# Minibinder design against a Tissierellia nucleoside hydrolase domain

The starting design was a 78-residue minibinder with four helices, set against an inosine/uridine-preferring nucleoside hydrolase domain-containing protein from Tissierellia. All structures and binding changes described here are computational predictions, not laboratory observations.

Target sequence: MKKVIIDFDCTINVRGCDLDDAFACLYLLSSKDVDVKMITTSFGNSNEDKVYESSKKMIEDLNIDVPLYKGGIFSLEAATHMRDLVNTEDDIIILSLGSTTNTQRALTLGMDPTRVKSLVLMGGITSELQFKGRVMNELNFSIDHLSTNYVFSKIKNINIITGNNCMAHRYLVPENPKYKSSYMNYMKDSLIRWTEEFDIIYQERKLVLWDALAALYITNPEFFEDKKRSIELKENMARGFLKEGNDAIVNLPELVTDIDAMEYIINVIEEGGR

Starting binder sequence: MTEEEVKETIEEALKRVKEKYGNKFTENQLKYIAHQAFIEYKNKGSDEKELEKFIDKAVEELKKEDKEDIDKLVEIFD

The predicted pose of the binder on its target:
């Protein structure tokens, strides 16, 4: 049983924002071998207030029985609960899908970094992300890069699902789906809108799975090949660049399975019966 | 934003924090206020007038926190 804190910037009910955090969250909630201990909110896709409101609405609409704590730039509730859980329970995995602010706050408020079993993050780039001539800017590490550098200087078992490794794999959302789970039915219109918005911007209907691949690394690390990297923790992080250096050792898992991750994740959610 | 733009914006935020609040906080607290305002600026604003608003908001939120918690939060700048 993997015990997970989901720290995310979910915007499922916010127009013009990605639903990727919600997809990752609902996947983990549907996974038999995962115990989601709490959900904490940060910022990135939107500000901390909108992220919290969106997350609270999803939790209420789906009757999710997991504590939700507000975090962000000024809210210490999330960081306080993260600290307390990590300091009192063994084998806690932190899944960081937004800014690293809450983890930095938890560390500075006394969370013992040696007790974090694994920090799994979606974020960072090893080269400029371009898709059909358009630059995609890194967000999750860069938006609060001082916190990112601090976190990476304190926690040892760091696993980063980079934007580059995510972009290498693209997936279709099923057309005309008939879903049984309340989770997939909650998301299906948002998945269709996400595909259409991506198509408008990039002329591509296959989506990149970002946050969901980080969640998949937690449940199915055998689908990935681990790649250790020594990185610099300087101003490179202002753009989320994972520049080679001597400040921290991190893992950059690469997805190597031929399994269709979109179909796999959807099937797990459907089989979870929620 | 480029690395240079980030550096310049944080330096401008710190300059403004020091001008308005320089005698009220320690150097690390001033840096913390500037950083928090910068994050709000990156997340919500592109108008330079909003930087002042975010500085004032960061100060008001910092005043609400326990002094012990404040001292811990500013170690990011050590």
């Amino acid at each position: 049983m993997k015990k997970v804190i989901i720290d995310f910037d979910c915007t499922i009910n916010v127009r013009g924002c990605d639903l990727d955090d919600a997809f990752a969250c609902l996947y983990l909630l549907s996974s038999k071998d995962v115990d989601v201990k709490m959900i904490t909110t940060s910022f990135g896709n939107s500000n901390e207030d909108k992220v919290y409101e969106s997350s609270k609405k999803m939790i209420e609409d789906l009757n999710i029985d997991v504590p939700l704590y507000k975090g962000g730039i000024f809210s210490l509730e999330a960081a306080t609960h993260m600290r307390d859980l990590v300091n009192t329970e063994d084998d806690i995995i932190i899944l960081s899908l937004g800014s690293t602010t809450n983890t930095q706050r938890a560390l500075t408020l006394g969370m013992d970094p040696t007790r974090v079993k694994s920090l799994v993050l979606m974020g960072g780039i090893t080269s400029e992300l371009q898709f059909k001539g358009r630059v995609m800017n890194e967000l999750n590490f860069s938006i609060d890069h001082l916190s990112t550098n601090y976190v990476f200087s304190k926690i040892k078992n760091i696993n980063i699902i980079t934007g580059n490794n995510c972009m290498a794999h693209r997936y279709l959302v099923p057309e005309n789906p008939k879903y049984k789970s309340s989770y997939m039915n909650y998301m299906k219109d948002s998945l269709i809108r996400w595909t259409e918005e991506f198509d408008i911007i990039y002329q591509e209907r296959k989506l990149v799975l970002w946050d969901a691949l980080a969640a998949l690394y937690i449940t199915n690390p055998e689908f990935f090949e681990d790649k250790k990297r020594s990185i610099e923790l300087k101003e490179n992080m202002a753009r989320g660049f994972l520049k080679e250096g001597n400040d921290a050792i991190v893992n950059l898992p690469e997805l190597v399975t031929d399994i269709d991750a979109m179909e796999y994740i959807i099937n797990v959610i459907e089989e979870g019966g929620r | 934003m480029t690395e240079e733009e980030v550096k310049e914006t944080i330096e401008e935020a710190l300059k403004r924090v020091k001008e308005k609040y320089g005698n009220k906080f320690t150097e690390n607290q001033l840096k913390y206020i500037a950083h928090q305002a910068f994050i709000e600026y990156k997340n919500k604003g592109s108008d330079e007038k909003e930087l002042e608003k975010f500085i004032d908001k960061a100060v008001e939120e910092l005043k609400k926190e326990d002094k012990e918690d404040i001292d811990k939060l500013v170690e990011i700048f050590d």

The binder's only steady contact came from H35 on helix 2, which packed against the target's D144 and hydrogen-bonded to it. Each round mutated the best design so far, called the parent, and was compared with it.

## Binder surfaces around helix 2

Round 1 changed Q to I at position 36 and E to Y at position 75, and predicted affinity fell. Neither original residue had held a steady contact, and the variant could not be placed reliably on the target, leaving no structural explanation. The starting design remained the parent.

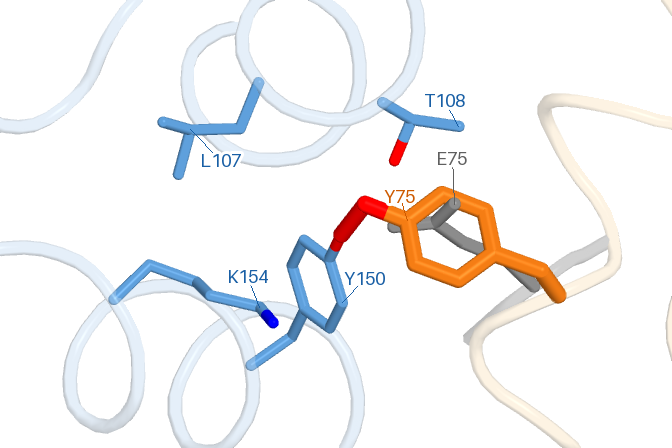
E to Y at position 75 near the target's T108 and Y150, with the old side chain gray, the new one orange and target residues blue. Dashes in these pictures mark polar contacts in a single prediction; the text goes by what most predictions agree on, which may be fewer bonds.

Round 2 combined E to N at position 3, N to R at position 43 and F to Y at position 77. The set was predicted to be harmless but no help, and was dropped. In a shifted pose, these previously unengaged positions reached the target: N3 met E235, R43 met S46, N47 and I143, and Y77 met L146. Losing the hydrogen bond from the binder's H35 may have offset those gains.

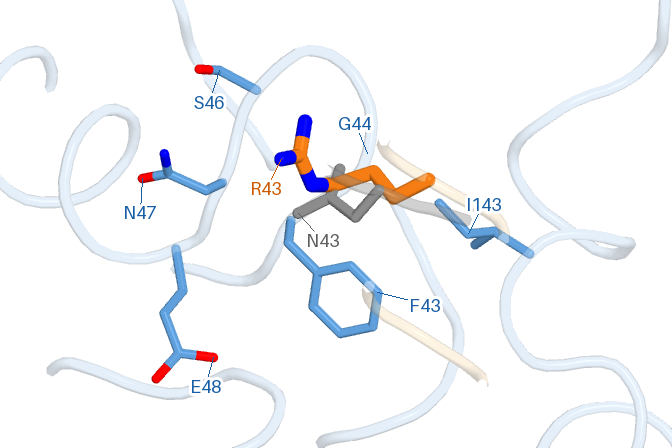
N to R at position 43, with the target's S46, N47 and I143.

## The target's I73 and F74 loop and its surroundings

Round 3 introduced E to Q at position 3, A to L at position 58 and E to V at position 61. The calculation favored this variant, which became the parent. None of the three positions had made steady contact before. Now the pose shifted, Q3 rested on the target's E235, and L58 and V61 both packed on its F74. The binder's F54 joined them against the target's I73 and F74. Covering an aromatic ring with nonpolar side chains plausibly helped, as might removing a negative charge beside E235.

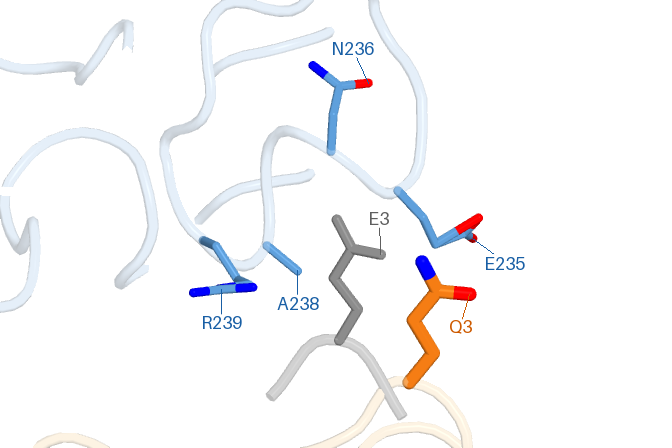
E to Q at position 3, with the target's E235, A238 and R239.

In round 4, Q to S at position 36 came with K to R at position 57. Predicted affinity rose, and both were kept. Q36 had packed on the target's I73 and hydrogen-bonded to its R105, whereas the shorter serine only grazed I73. R57 preserved the lysine's contact with the target's F74 and added a salt bridge to its D49, though close to its like-charged K70. The binder's V6 also settled on the target's A238. Neither mutation was tested alone.

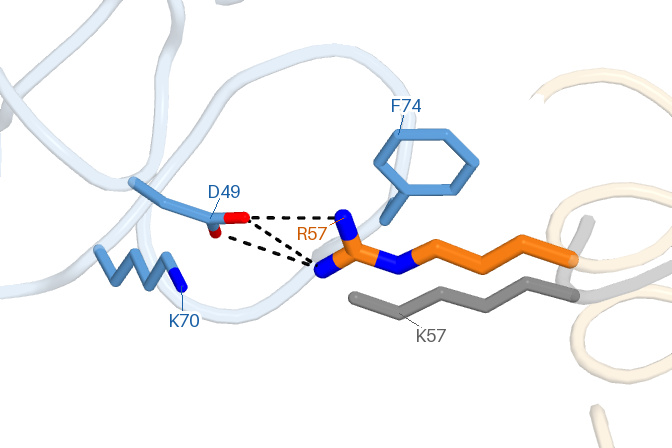
K to R at position 57, with the target's D49, K70 and F74.

Round 5 paired I to N at position 10 with K to H at position 44, and was far inferior by the score. I10 lost its faint contact with the target's H145, while H44 gained an equally faint one with its N47. The binder's Y32 traded a hydrogen bond to the target's R105 for one to the I73 backbone. A polar residue at position 10 may have disturbed the binder's own packing. The pair was discarded.

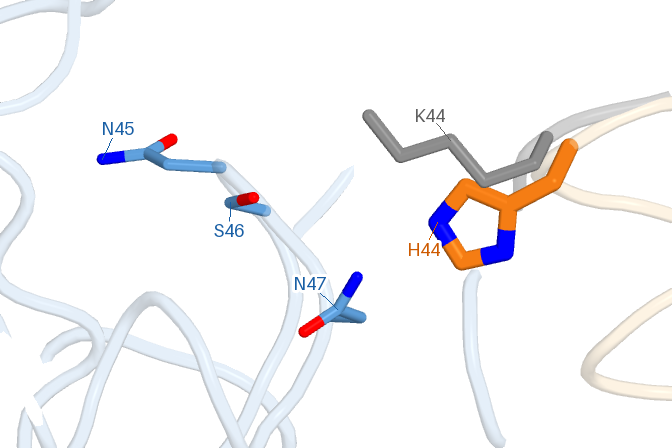
K to H at position 44, with the target's N45, S46 and N47.

Round 6 made one mutation, V to Y at position 61, which was predicted to be helpful and entered the parent. Both side chains packed on the target's F74, but tyrosine's broad ring probably covered it better. The gain came despite a lost contact between the binder's L73 and the target's L109.

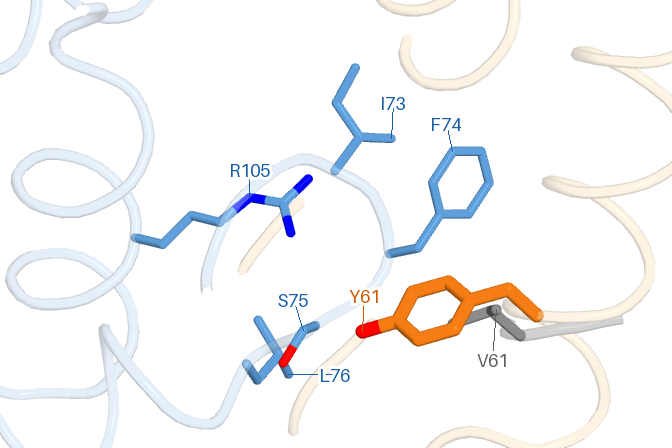
V to Y at position 61, with the target's I73, F74 and L76.

With V to I at position 6 and I to T at position 76, round 7 was disfavored by the calculation and set aside. V6 had packed on the target's A238, but the larger isoleucine only brushed it and nearby residues. T76 kept contact with the target's Y150, met its T108, and hydrogen-bonded to its Q104 where isoleucine had packed. That new bond apparently could not compensate for looser packing and the loss of the binder's H35 bond to the target's D144.

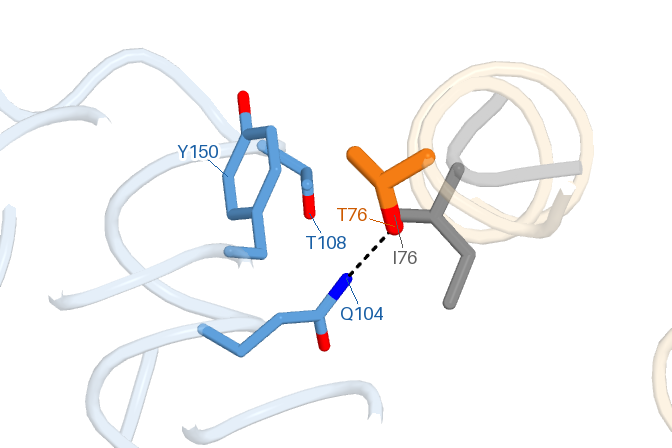
I to T at position 76, with the target's Q104, T108 and Y150.

Round 8 changed L to G at position 58 and Y to E at position 61. Predicted affinity fell sharply, so the parent stood. Glycine hardly reached the target's F74, and glutamate, though still touching it, put a charge where a ring had been. Glycine also tends to weaken helices. The hydrogen bonds from the binder's Y32 and H35 disappeared too, suggesting that the disruption spread beyond helix 3.

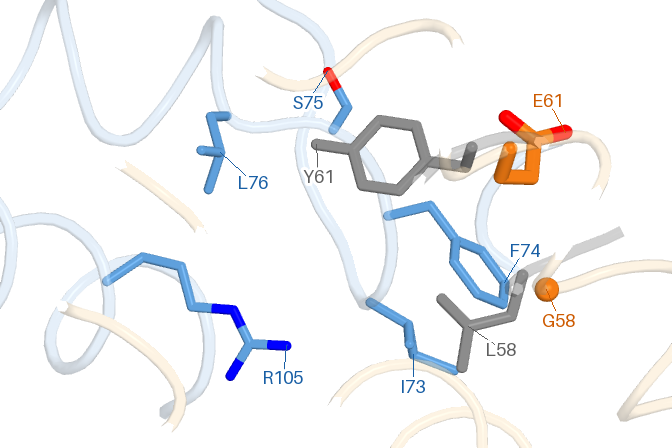
Y to E at position 61 and L to G at position 58, with the target's I73, F74 and L76.

## The target's L76, T108 and I143 patches

Round 9 brought Y to W at position 61, E to D at position 65 and L to S at position 73. The set was predicted to be very harmful and was abandoned. In the parent, these positions had packed on the target's F74, its L76, and its L76 and R105, respectively. The variant had no dependable pose, so excess bulk at 61 and shorter side chains at 65 and 73 remained only possible causes.

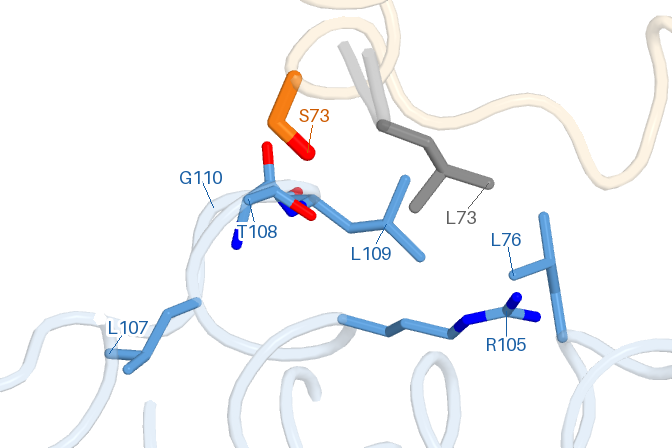
L to S at position 73, laid onto the parent's pose, with the target's L76, R105, T108 and L109.

Round 10 combined N to V at position 43, E to L at position 65 and D to E at position 71. It was superior by the score and became the parent. V43 kept the asparagine's contact with the target's I143 and added its N47. L65 lay on the target's L76 as glutamate had, presumably as a better nonpolar match. Position 71 stayed clear of the target throughout. Elsewhere, the binder's K72 gained packing and a backbone hydrogen bond with the target's T108, while R57 lost both its salt bridge and its like-charge neighbor.

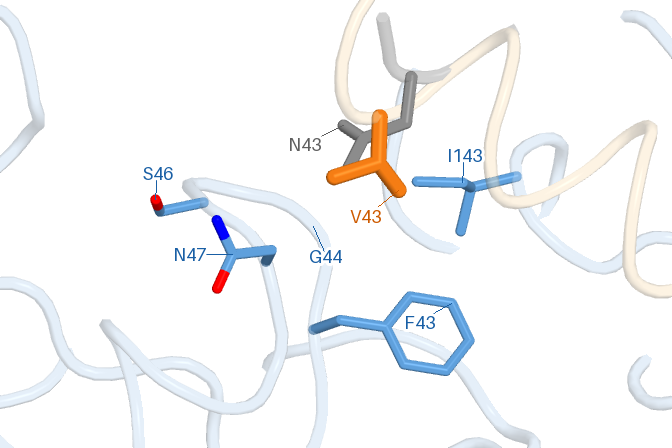
N to V at position 43, with the target's F43, N47 and I143.

The mutations in round 11 were K to P at position 42, D to N at position 69 and K to N at position 72. The calculation disfavored them, and none was retained. K42 had packed on the target's I143 and hydrogen-bonded to its S142 backbone. Proline did neither and may have distorted helix 2, since neighboring V43 also lost its contacts. N69 packed more firmly on the target's L76, and N72 preserved the lysine's contacts, leaving proline the likeliest cause.

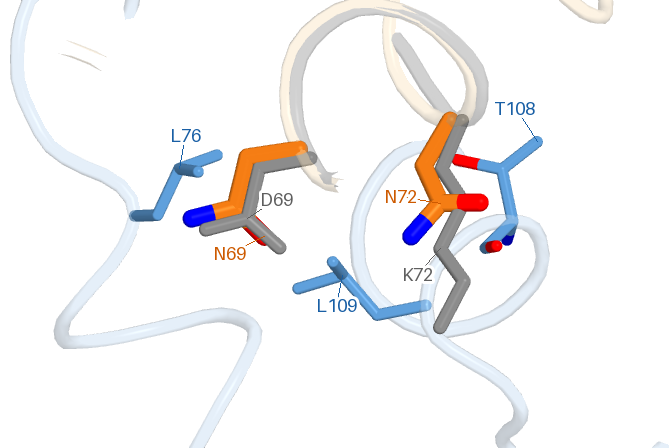
K to N at position 72 and D to N at position 69, with the target's L76, T108 and L109.

Round 12 tried K to F at position 44, I to L at position 76 and F to Y at position 77, and predicted affinity fell. F44 added the target's S46 to an existing N47 contact, and Y77 stayed on its L146. The new leucine kept the target's Q104 but exchanged Y150 for L146. That exchange, or contacts lost by the binder's K42, V43 and K72, may have outweighed the additions. The parent was unchanged.

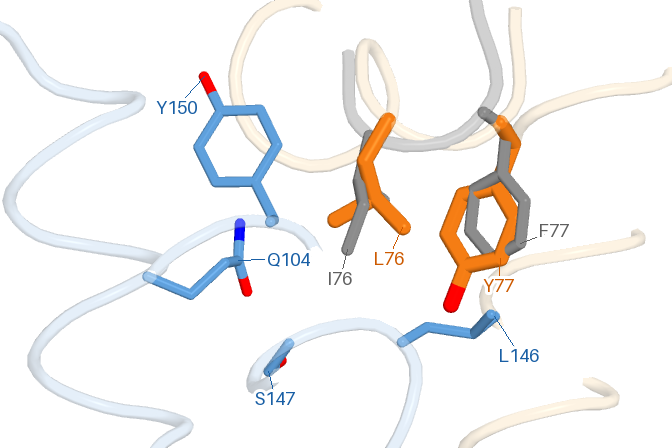
I to L at position 76 and F to Y at position 77, with the target's Q104, L146 and Y150.

Round 13 tested L to V at position 73 alone, which was predicted to be harmless, with no clear gain. Valine still packed on the target's L76 but no longer on its R105, suggesting that the latter contact was dispensable. The salt bridge from the binder's R57 also returned. Leucine was retained.

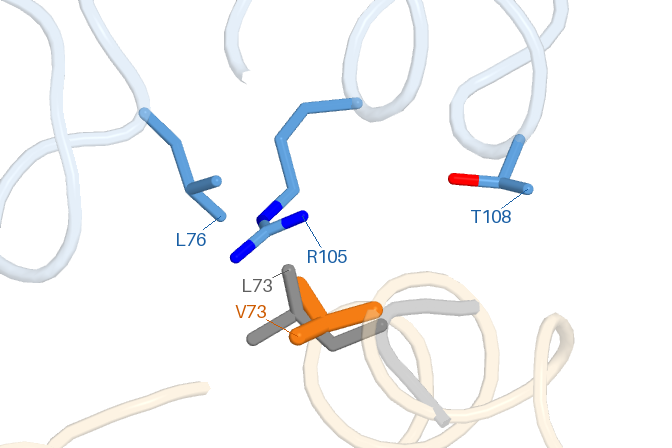
L to V at position 73, with the target's L76, R105 and T108.

## The binder's packing across helices 1 to 4

Round 14 changed I to V at position 10, F to W at position 38 and I to F at position 39. The variant was far inferior by the score and was rejected. Positions 10 and 38 lost their slight contacts with the target's H145, with W38 skimming its I143 instead. I39 had nestled against the target's F43, I73 and D144, while phenylalanine reached only F43 and I143. The binder's H35 and K42 both lost their hydrogen bonds, as might be expected if larger rings pushed helix 2 out of place.

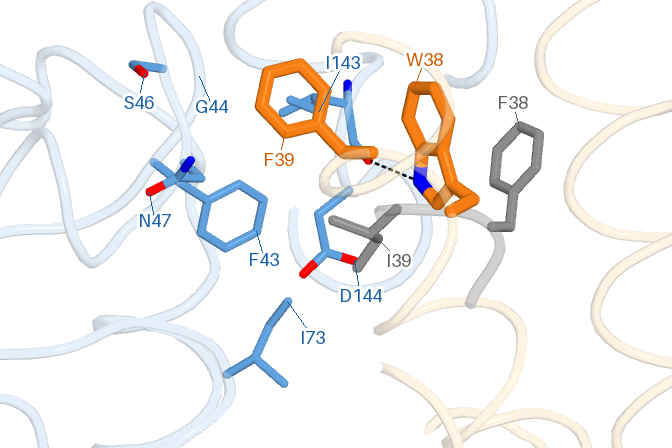
I to F at position 39 and F to W at position 38, with the target's F43, I73, I143 and D144.

In round 15, K to R at position 42, F to L at position 54 and L to Q at position 73 were together predicted to be harmful, and were dropped. R42 kept the bond to the target's S142 backbone but left its I143. Q73 preserved the leucine's contacts and added a hydrogen bond to the target's T108. L54 lost the phenylalanine's packing on the target's I73 and F74, and the binder's E40 moved against both, unfavorably near the target's E48.

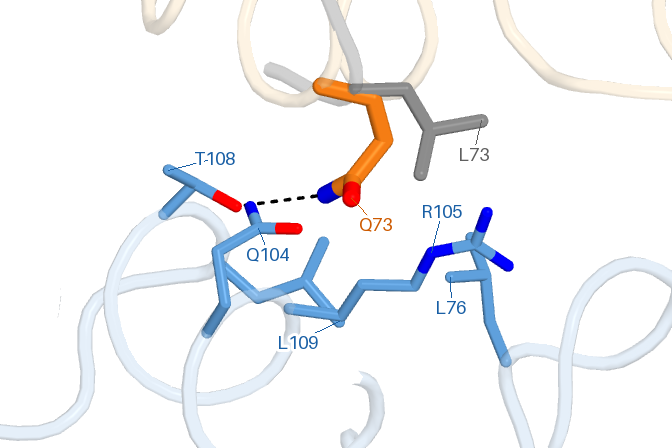
L to Q at position 73, with the target's L76, R105 and T108.

Round 16 paired V to A at position 6 with F to M at position 54. Predicted affinity fell, and the parent stayed. Alanine no longer reached the target's A238, and methionine held neither its I73 nor its F74. The binder's E40 again approached the target's F74 and E48, suggesting that the F54 ring had filled space neither replacement could.

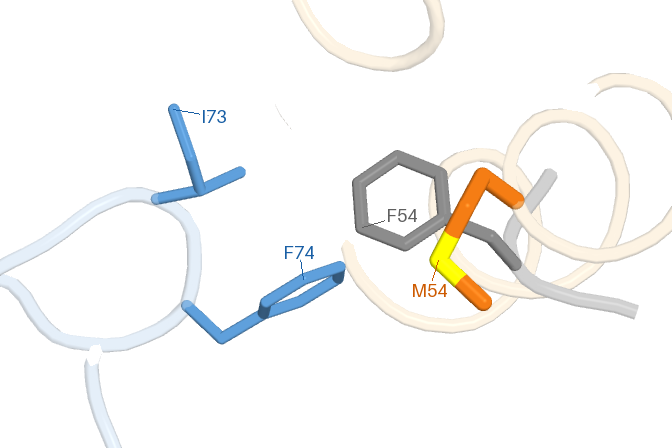
F to M at position 54, with the target's I73 and F74.

## What this target asks of a binder

The best design came from round 10 and carried the mutations of rounds 3, 4, 6 and 10. It was far superior to the start by the score, with a confidently predicted interface.

Final binder sequence: MTQEEVKETIEEALKRVKEKYGNKFTENQLKYIAHSAFIEYKVKGSDEKELEKFIDRLVEYLKKLDKEDIEKLVEIFD

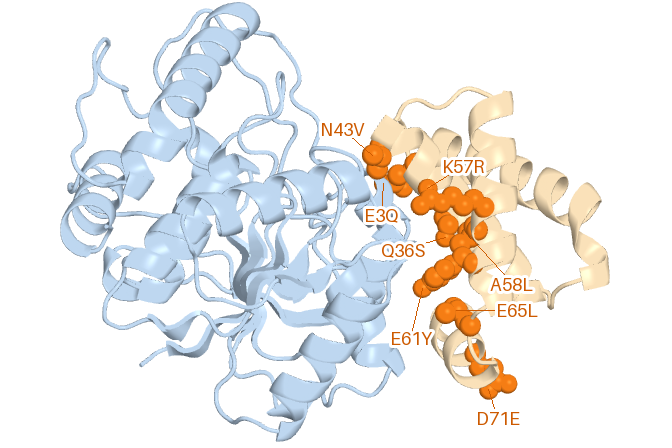
The final complex, with the target pale blue, the binder pale orange and side chains that differ from the start as orange spheres.

The predictions favor enclosing the target's F74 with aromatic residues at binder positions 54 and 61, leucine at 58 and arginine at 57. Tyrosine at 61 was the only gain traced to a single mutation. Beside this cluster, they favor nonpolar residues at binder positions 65 and 73 against the target's L76, with leucine or valine serving at 73.

On helix 2, the favored design placed a small S36 and compact I39 against the target's I73, and V43 against its I143. The binder's Y32, H35 and K42 hydrogen-bonded to the target's R105, D144 and S142 backbone, respectively. At the edges, binder Q3 and V6 met the target's E235 and A238, while binder K72, I76 and F77 met its T108, Y150 and L146.

The calculation disfavored variants that stripped nonpolar cover from the target's F74, enlarged binder positions 38 and 39, put proline at 42, or replaced V6, I10 or I76. Those warnings all came from combined mutations, so individual blame is uncertain. Overall, the predictions favor well-fitted nonpolar packing, and an added hydrogen bond or salt bridge was no guarantee of improvement.